# Substitutions in a minibinder against a Populus Do-like protein

The target was a protease Do-like PDZ domain-containing protein from Populus, possibly a single domain of it.

Target sequence: MAPTVVNVENKKGGSGSGVIIDEGRHIITCARVLEGDLEPTIITASQKRGTKASISKYDRESDFCVLKYQKNEDVDYAEVYLGDDTVKNIGQEVYIISMSATLPHVFTAAKITGYGTYGTLGFDFGNKSQPMFMVSDISIVPGCSGAPVFDARGRVLGIVTHEHLGYRVVRKFVGNDVV

Starting design: DESARLRRILLDYALYYLRRIEDADDDDDEELERDRQALRSAMSGYTYLRGGGEPLTVEDVREYGAQQ

Predicted starting complex, target first:
Amino acid sequence: MAPTVVNVENKKGGSGSGVIIDEGRHIITCARVLEGDLEPTIITASQKRGTKASISKYDRESDFCVLKYQKNEDVDYAEVYLGDDTVKNIGQEVYIISMSATLPHVFTAAKITGYGTYGTLGFDFGNKSQPMFMVSDISIVPGCSGAPVFDARGRVLGIVTHEHLGYRVVRKFVGNDVV
Amino acid sequence: DESARLRRILLDYALYYLRRIEDADDDDDEELERDRQALRSAMSGYTYLRGGGEPLTVEDVREYGAQQ
């Protein structure tokens, strides 16, 4: 059984994390992780070799990508939580799990420190209406782009996209993100 | 048990890294050390989500793997 969090490698040698959703059919990651690669390689904790994936949805303005992932084995996958009640609860603990080829960092517990949209937090790029939240991260480690952020029940709230002023910015999942 | 799903994810990762460490034929010391650190991170995360108590051990991870 393949674990839910994956490494996403692009053809230029860069990488980030991703999360398996939709009964194993899709992987969510950051659009920036691909660096223009149309068929990135997915590496799971159960595989010796990576598997190519193709783009199903690509949204540079909110830094969001959905990949088609079809495997000939059972895969574990995460339930996506579209509600915003948790992300509005400042101080709520959430969990970041990442898989990185170069970093031995798997697990971080962090606390929600703010929520809003890219526009309300002063970001001058992308879709200003895109919901987001911020979490504290007392160990700031580069290279966590695309890592899922889970609630206590193991449901995915969003993916890590940016670092801002010592906080991690998480792109909150919304109703039309998953087909 | 609220955190059971996250703890299961971390156990799967711990087992993956443990198997990589035990299957290592060669002394790629840098890669092996990264795998050991990842194993420790997953095991520590499991203990944290459980609410503390006795740390998860390598033998606990092996027993989990034998039940799969």

All structures and outcomes here were computed, and none was tested experimentally.

The 68-residue binder met the target with two helices. On the first, L6, L10, Y13 and Y16 lay along a largely hydrophobic target surface including Y95, F150, I97, F107 and A45, while R5 formed a salt bridge with target D76. On the second, S41 hydrogen-bonded to the target backbone, and Y48 and L49 rested against target F107. Each candidate was built on the incumbent, the best design so far, and compared with it.

## 1. I9F, Q37Y

Binder I9, in the first helix, grazed target T4, I97 and F150; Q37, in the second, packed against target P104. Together, I9F and Q37Y were a setback for predicted binding. F9 settled on target T4 and F150, and Y37 moved to V106, but binder S41 lost its hydrogen bond to the V106 backbone. The added bulk may have disturbed the second helix's fit.

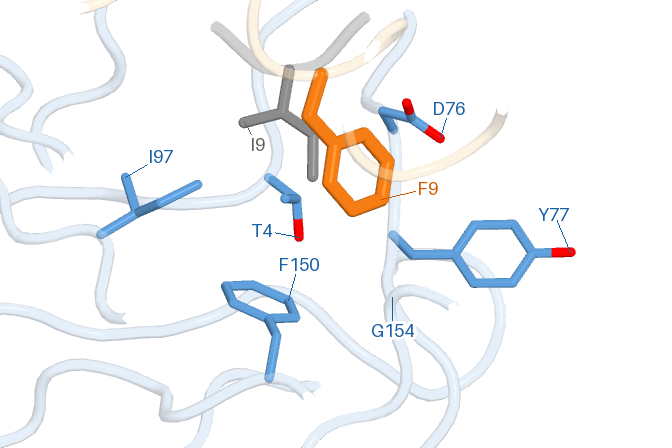
I9F near target T4, I97 and F150, with the old side chain gray, the new one orange and target residues blue. Only one of the repeated predictions is pictured each time, with dashes for its possible hydrogen bonds; some don't hold up in repeat predictions, and the text doesn't count them.

## 2. L6W, Y13F, L49F

Binder L6 sat among target Y95, F150, A152 and G154, and L49 against Y95 and F107. Binder Y13 covered target P3, V5, A45, I97 and V106, hydrogen-bonding to the V5 backbone. The candidate carrying L6W, Y13F and L49F fell far short of the incumbent in modelled binding. No reliable pose emerged. Enlarging both leucines beside target Y95 may have overcrowded that patch, and F13 also lacked tyrosine's hydroxyl.

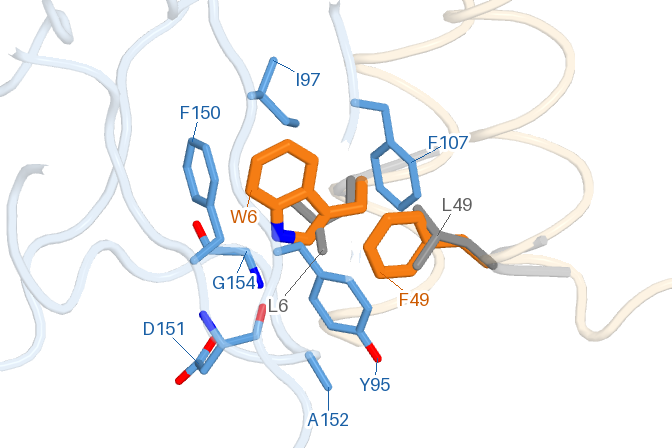
L6W and L49F overlaid on the incumbent's pose, near target Y95, F107 and F150.

## 3. E2M, L10V

Binder E2, in the opening loop, leaned on target A152 and R153, while L10 packed against I97 and F107. The E2M/L10V variant was predicted to bind worse. M2 kept target R153, but V10 only brushed its two partners. Valine was probably too short, and methionine gave up a charge complementary to the arginine.

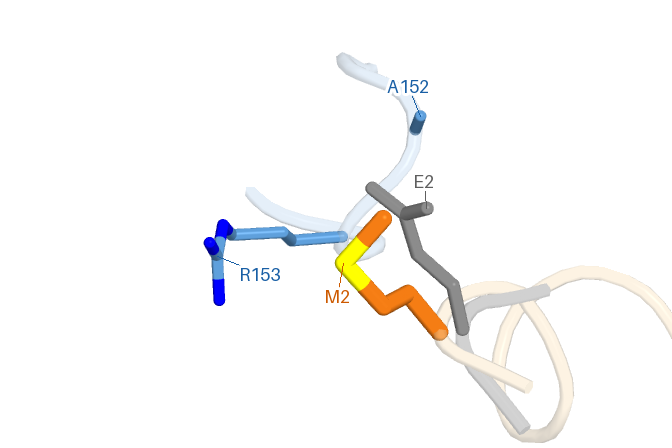
E2M beside target A152 and R153.

## 4. L10F, Y16W, S41M

Binder L10 contacted target I97 and F107, Y16 lay on A45 and M99, and S41 hydrogen-bonded to the backbone of V106 and F107. Introduced together, L10F, Y16W and S41M weakened predicted binding. The pose shifted: F10 and M41 both pressed on target F107, and W16 met P3, A45 and S46. Methionine's packing may not have repaid the loss of serine's hydrogen bonds.

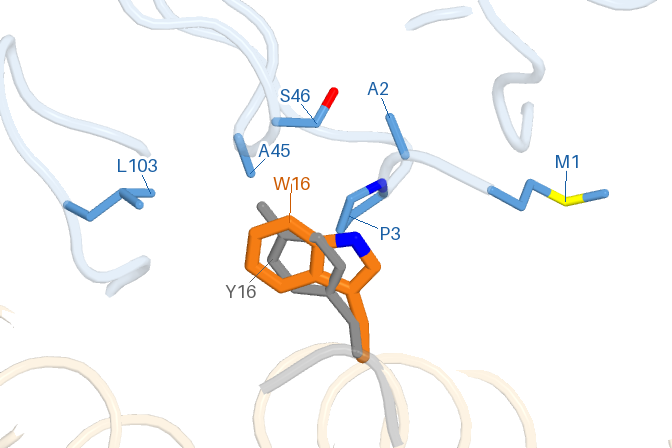
Y16W near target P3, A45 and S46, with the earlier binder overlaid on the variant's pose.

## 5. A38Y, L49V

In the binder's second helix, A38 skimmed target P104 and V106, and L49 rested on Y95 and F107. With A38Y and L49V, the binder underperformed the incumbent in computed binding. Y38 packed along target L103 to V106 and hydrogen-bonded to the backbone of A101 and L103; V49 kept leucine's partners. However, binder L6 lost target A152 and G154, so the local gain may have cost fit elsewhere.

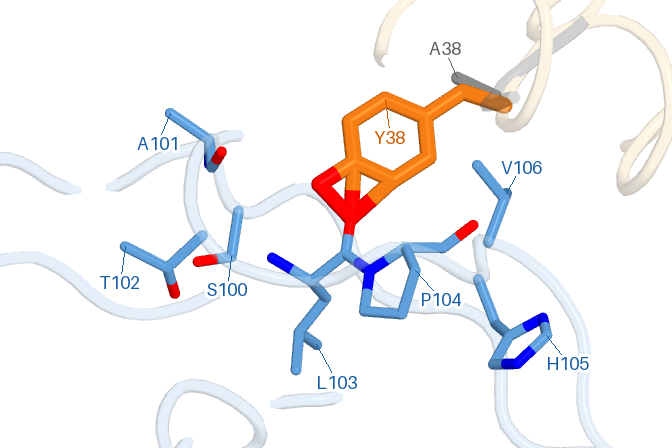
A38Y against the target segment from S100 to V106.

## 6. E2D, Y17R, A38F

Binder E2 lay against target A152 and R153. Binder Y17 lightly touched target M99 and V106, as A38 did P104 and V106. The E2D/Y17R/A38F variant was expected to bind worse. F38 packed more firmly, but D2 and R17 made only glancing contact, and binder Y13 and S41 lost hydrogen bonds to the target's V5 and F107 backbone. Again, a ring at position 38 came with losses elsewhere.

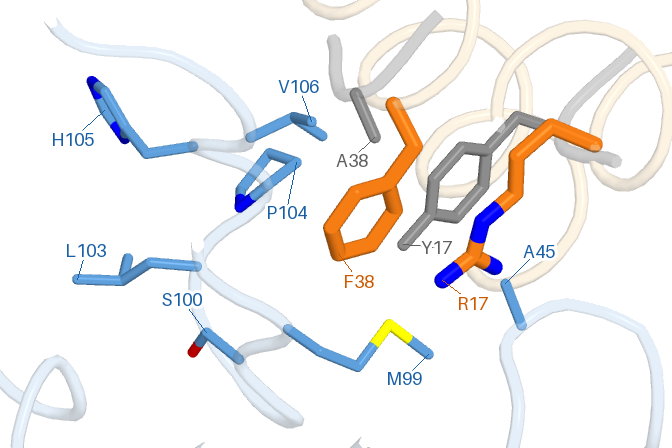
A38F and Y17R near target M99, P104 and V106.

## 7. E2P, I9M, E22D

Binder E2 contacted target A152 and R153, I9 grazed T4, I97 and F150, and E22 had no lasting partner. E2P, I9M and E22D together improved predicted binding, and this candidate became the incumbent. M9 packed against target T4 and F150, P2 made only light contact, and D22 stayed free. Flexible methionine plausibly filled space that branched isoleucine could not, though its effect was not isolated.

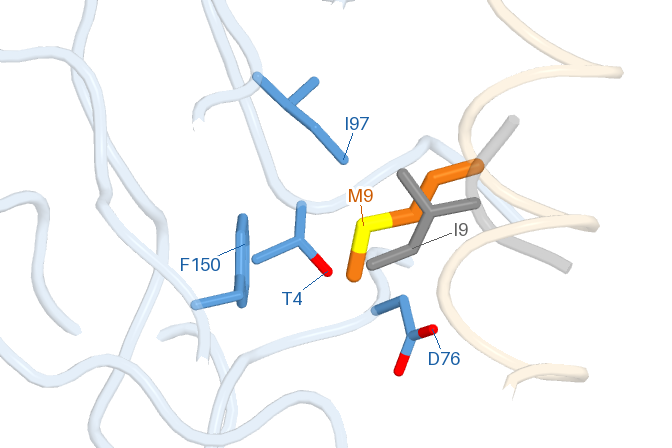
I9M among target T4, D76, I97 and F150.

## 8. L6R, D12E

Binder L6 nestled against target Y95, F150 and G154, and D12 against P3. Carrying L6R and D12E, the binder trailed the incumbent by a wide margin in predicted binding. Its placement became uncertain. Putting a long, charged arginine into a hydrophobic site seemed a likelier cause than lengthening an acid.

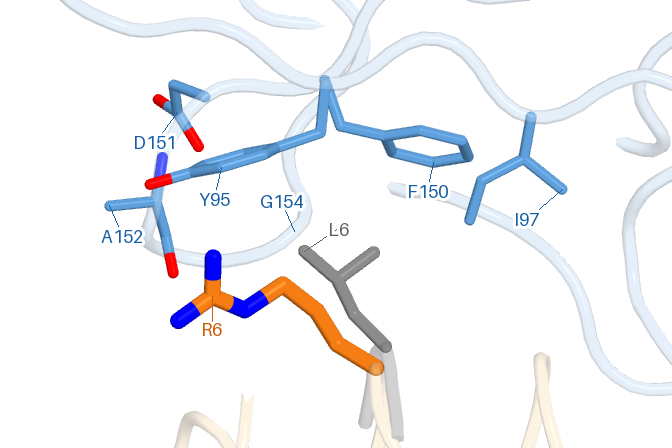
L6R overlaid on the incumbent's pose, near target Y95, F150 and G154.

## 9. Y13N, Y16M, G52D

Binder Y13 spanned target P3, V5, A45, I97 and V106, Y16 covered A45 and M99, and G52 sat in a loop without steady contact. The Y13N/Y16M/G52D variant was predicted to bind about as well, and was not kept. N13 hydrogen-bonded to target H105, M16 packed on P3, A45 and S46, and binder Y17 bonded to the target's P104 backbone. These contacts apparently offset the loss of both rings.

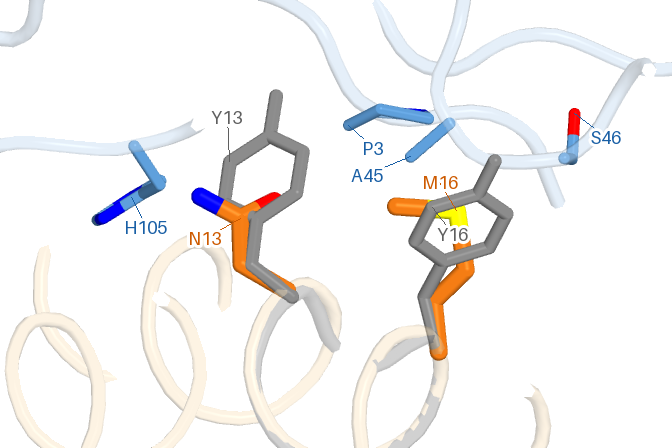
Y13N and Y16M near target P3, A45, S46 and H105, with the earlier binder overlaid on the variant's pose.

## 10. Y16E, L49F

Binder Y16 rested on target A45 and M99, and L49 on Y95 and F107. Y16E with L49F was a large setback for modelled binding. In a shifted pose, E16 met target P3 and S46, F49 exchanged F107 for A152, and binder L6 lost target F150. An acid without a positive partner and an oversized ring could each have contributed.

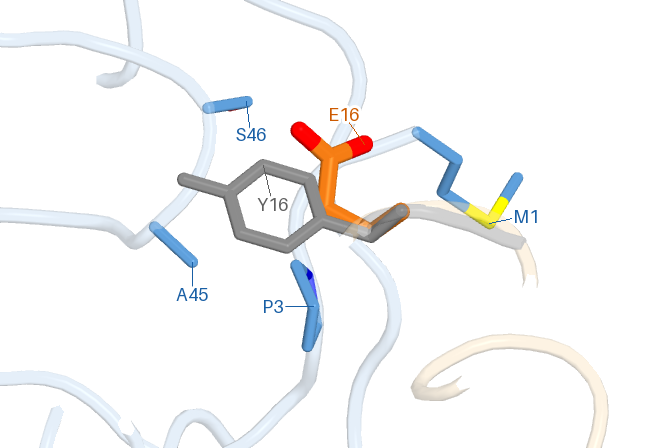
Y16E near target P3, A45 and S46, with the earlier binder overlaid on the variant's pose.

## 11. M9I, Q37E

Binder M9 packed against target T4 and F150, and Q37 against P104. The candidate with M9I and Q37E underperformed the incumbent in predicted binding. E37 retained target P104, whereas I9 left T4 and F150 for I97. This supported methionine's part in candidate 7, although the new charge could also have mattered.

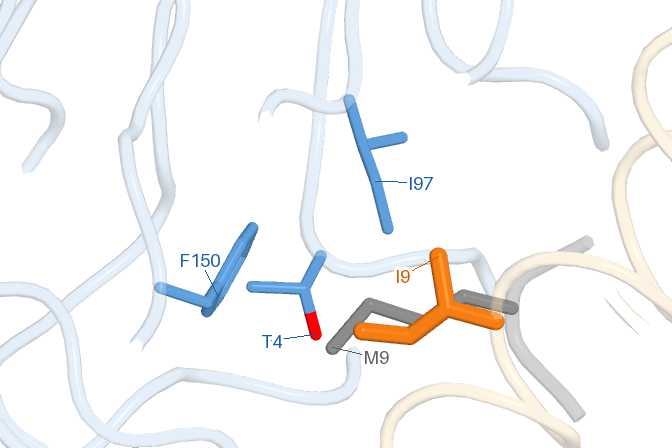
M9I beside target T4, I97 and F150.

## 12. Y16F, A42G

Binder Y16 lay over target A45 and M99; A42, in the second helix, just reached target V106. The Y16F/A42G variant was computed to bind far worse. F16 contacted target A45 and S46, G42 had no steady contact, and binder Y13 lost target V106. These modest changes hardly explained so large a drop, but glycine may have destabilized the helix.

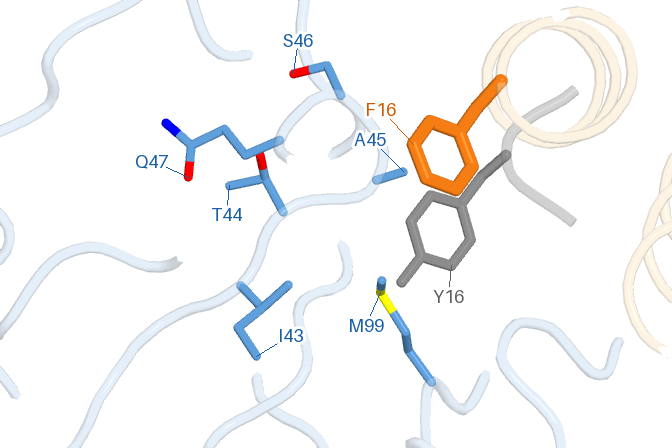
Y16F near target A45, S46 and M99.

## 13. R5F, Y13W, Y17K

Binder R5 paired with target D76 and hydrogen-bonded to the Y77 backbone. Binder Y13 filled the patch around target V5 and I97, and Y17 packed on target V106. R5F, Y13W and Y17K together sharply reduced predicted binding. The model found no dependable arrangement. Possible causes included lost polar bonds at position 5, crowding at 13 and a charge near hydrophobic surface at 17.

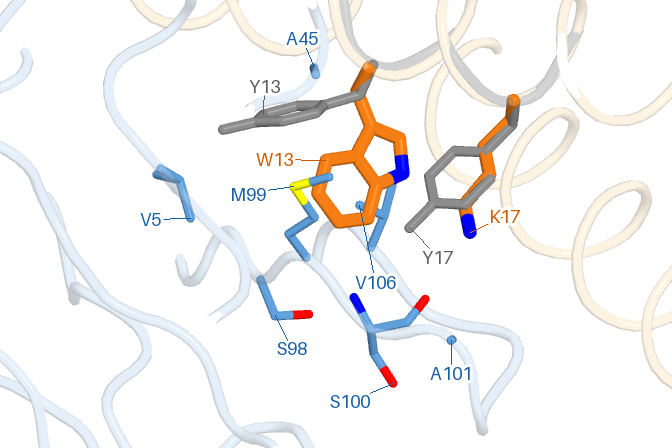
Y13W and Y17K overlaid on the incumbent's pose, near target V5, A45, M99 and V106.

## 14. P2A, R5W, R34H

Binder P2 brushed target A152 and R153, R5 bonded to D76 and Y77, and R34 packed on T102 while hydrogen-bonding to the A101 backbone. With P2A, R5W and R34H, the binder roughly matched the incumbent in predicted binding and was set aside. W5 hydrogen-bonded to target D76 and packed on T4, A78, F150 and G154; H34 lay on T102 and P104. Tryptophan's broad face and ring NH apparently compensated for the salt bridge.

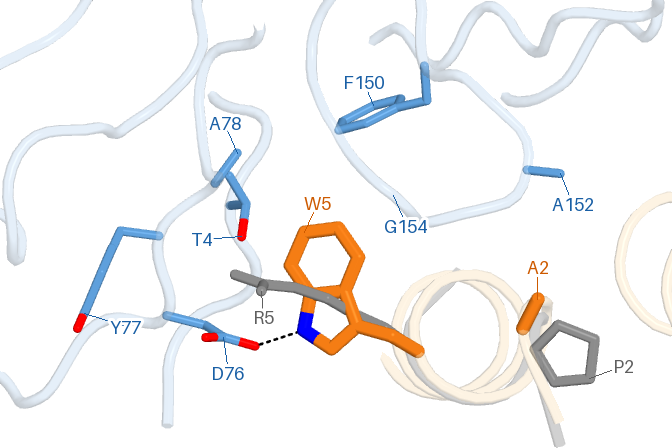
R5W and P2A near target D76, A78, F150 and A152.

## 15. Y13I, Y16M

Binder Y13 still covered target P3, V5, A45, I97 and V106, with a hydrogen bond to the V5 backbone, and Y16 contacted A45 and M99. The Y13I/Y16M variant was predicted to bind better and became the incumbent. The pose shifted, placing I13 on target P3, I97 and H105, and M16 on P3, A45 and S46. Binder Y17 now packed on target A45 and P104. Slimmer side chains probably let the helix reseat. Candidate 9, which shared M16, suggested that isoleucine suited this patch better than asparagine, although it also carried G52D.

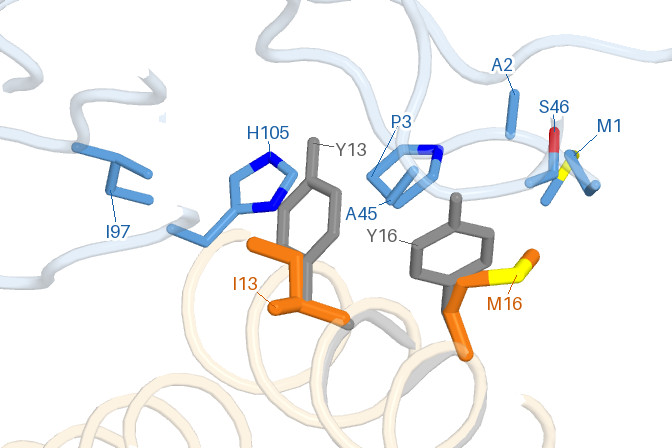
Y13I and Y16M near target P3, A45, I97 and H105, with the earlier binder overlaid on the variant's pose.

## 16. S3T, Q37E, S44D

Binder S3 grazed target A152, Q37 now only skimmed L103, and S44 had no stable partner. S3T, Q37E and S44D were together neutral for predicted binding and were not retained. T3 still grazed target A152, and neither acid made steady contact, consistent with peripheral positions.

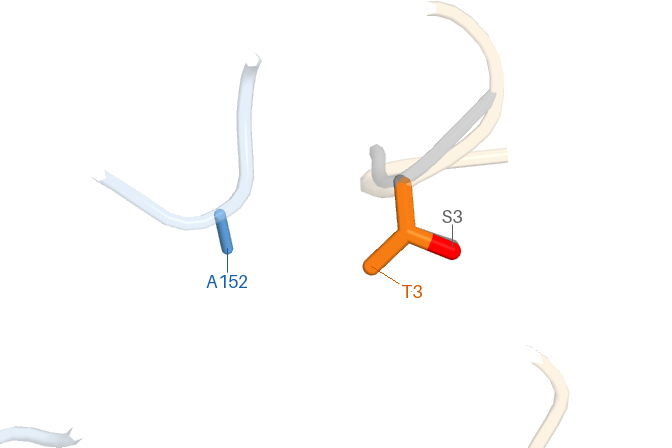
S3T beside target A152.

## 17. S3T, Q37E

Binder S3 and Q37 lightly touched target A152 and L103, respectively. Carrying only S3T and Q37E, the binder about equalled the incumbent in computed binding, so the incumbent stayed. Both contacts remained faint. Comparison with candidate 16 implied that S44D mattered little.

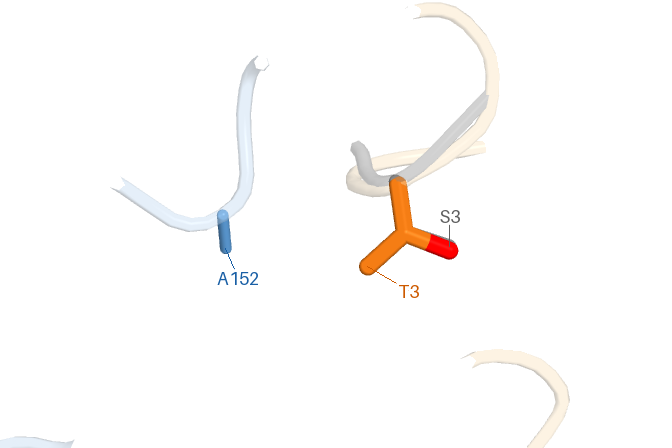
S3T next to target A152.

## 18. Y17F, Y48E

Binder Y17 packed on target A45, P104 and H105, hydrogen-bonding to H105's side chain and backbone. Binder Y48 packed on target E93 and A109 and hydrogen-bonded to E93. The Y17F/Y48E variant was predicted to bind worse. F17 lay on target A45 and M99 without the H105 bonds, while E48 put a negative charge beside target E93. Both the missing hydroxyl and the repulsion were plausible costs.

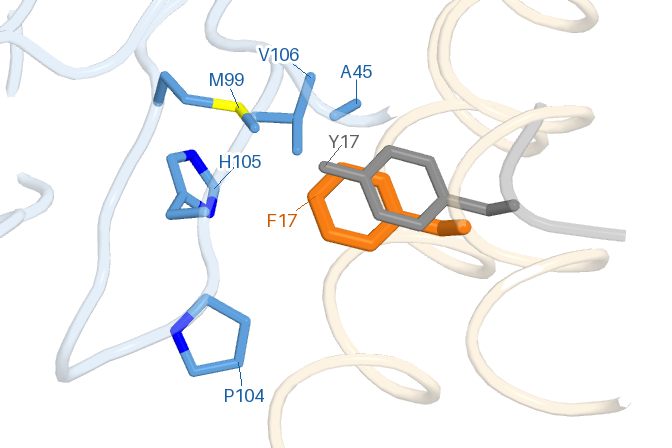
Y17F near target A45, M99, P104 and H105.

## What the predictions favored

The best design was candidate 15, carrying E2P, I9M and E22D from candidate 7, plus Y13I and Y16M. It had a confidently modelled interface and far better predicted binding than the start.

Final design: DPSARLRRMLLDIALMYLRRIDDADDDDDEELERDRQALRSAMSGYTYLRGGGEPLTVEDVREYGAQQ

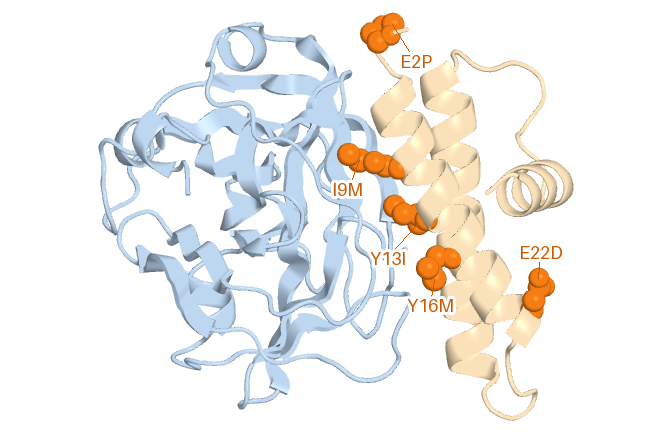
The final complex, with the target pale blue, the binder pale orange and side chains that differ from the start as orange spheres.

The predictions favored medium-sized hydrophobic side chains along the binder's first helix: L6 against target Y95 and F150, M9 against A78 and F150, L10 against F107, I13 against P3, I97 and H105, and M16 against P3, A45 and S46. On the second helix, L49 completed the patch at target Y95 and F107.

Polar contacts framed this core. Binder Y17 bonded to target H105, Y48 to E93, S41 to the F107 backbone and R20 to the A45 backbone, while binder E31 paired with target K48. Binder position 5 seemed to need a hydrogen-bond donor for target D76, either arginine or tryptophan. Positions 3, 37 and 44 tolerated the changes tried in the final pose.

Since substitutions always came in groups, the cautions remained inferences. The predictions argued against resizing the binder's leucines at 6, 10 and 49, charges at 6 or 16, rings at 38, glycine at 42, removing the hydroxyl at 17, and an acid facing target E93.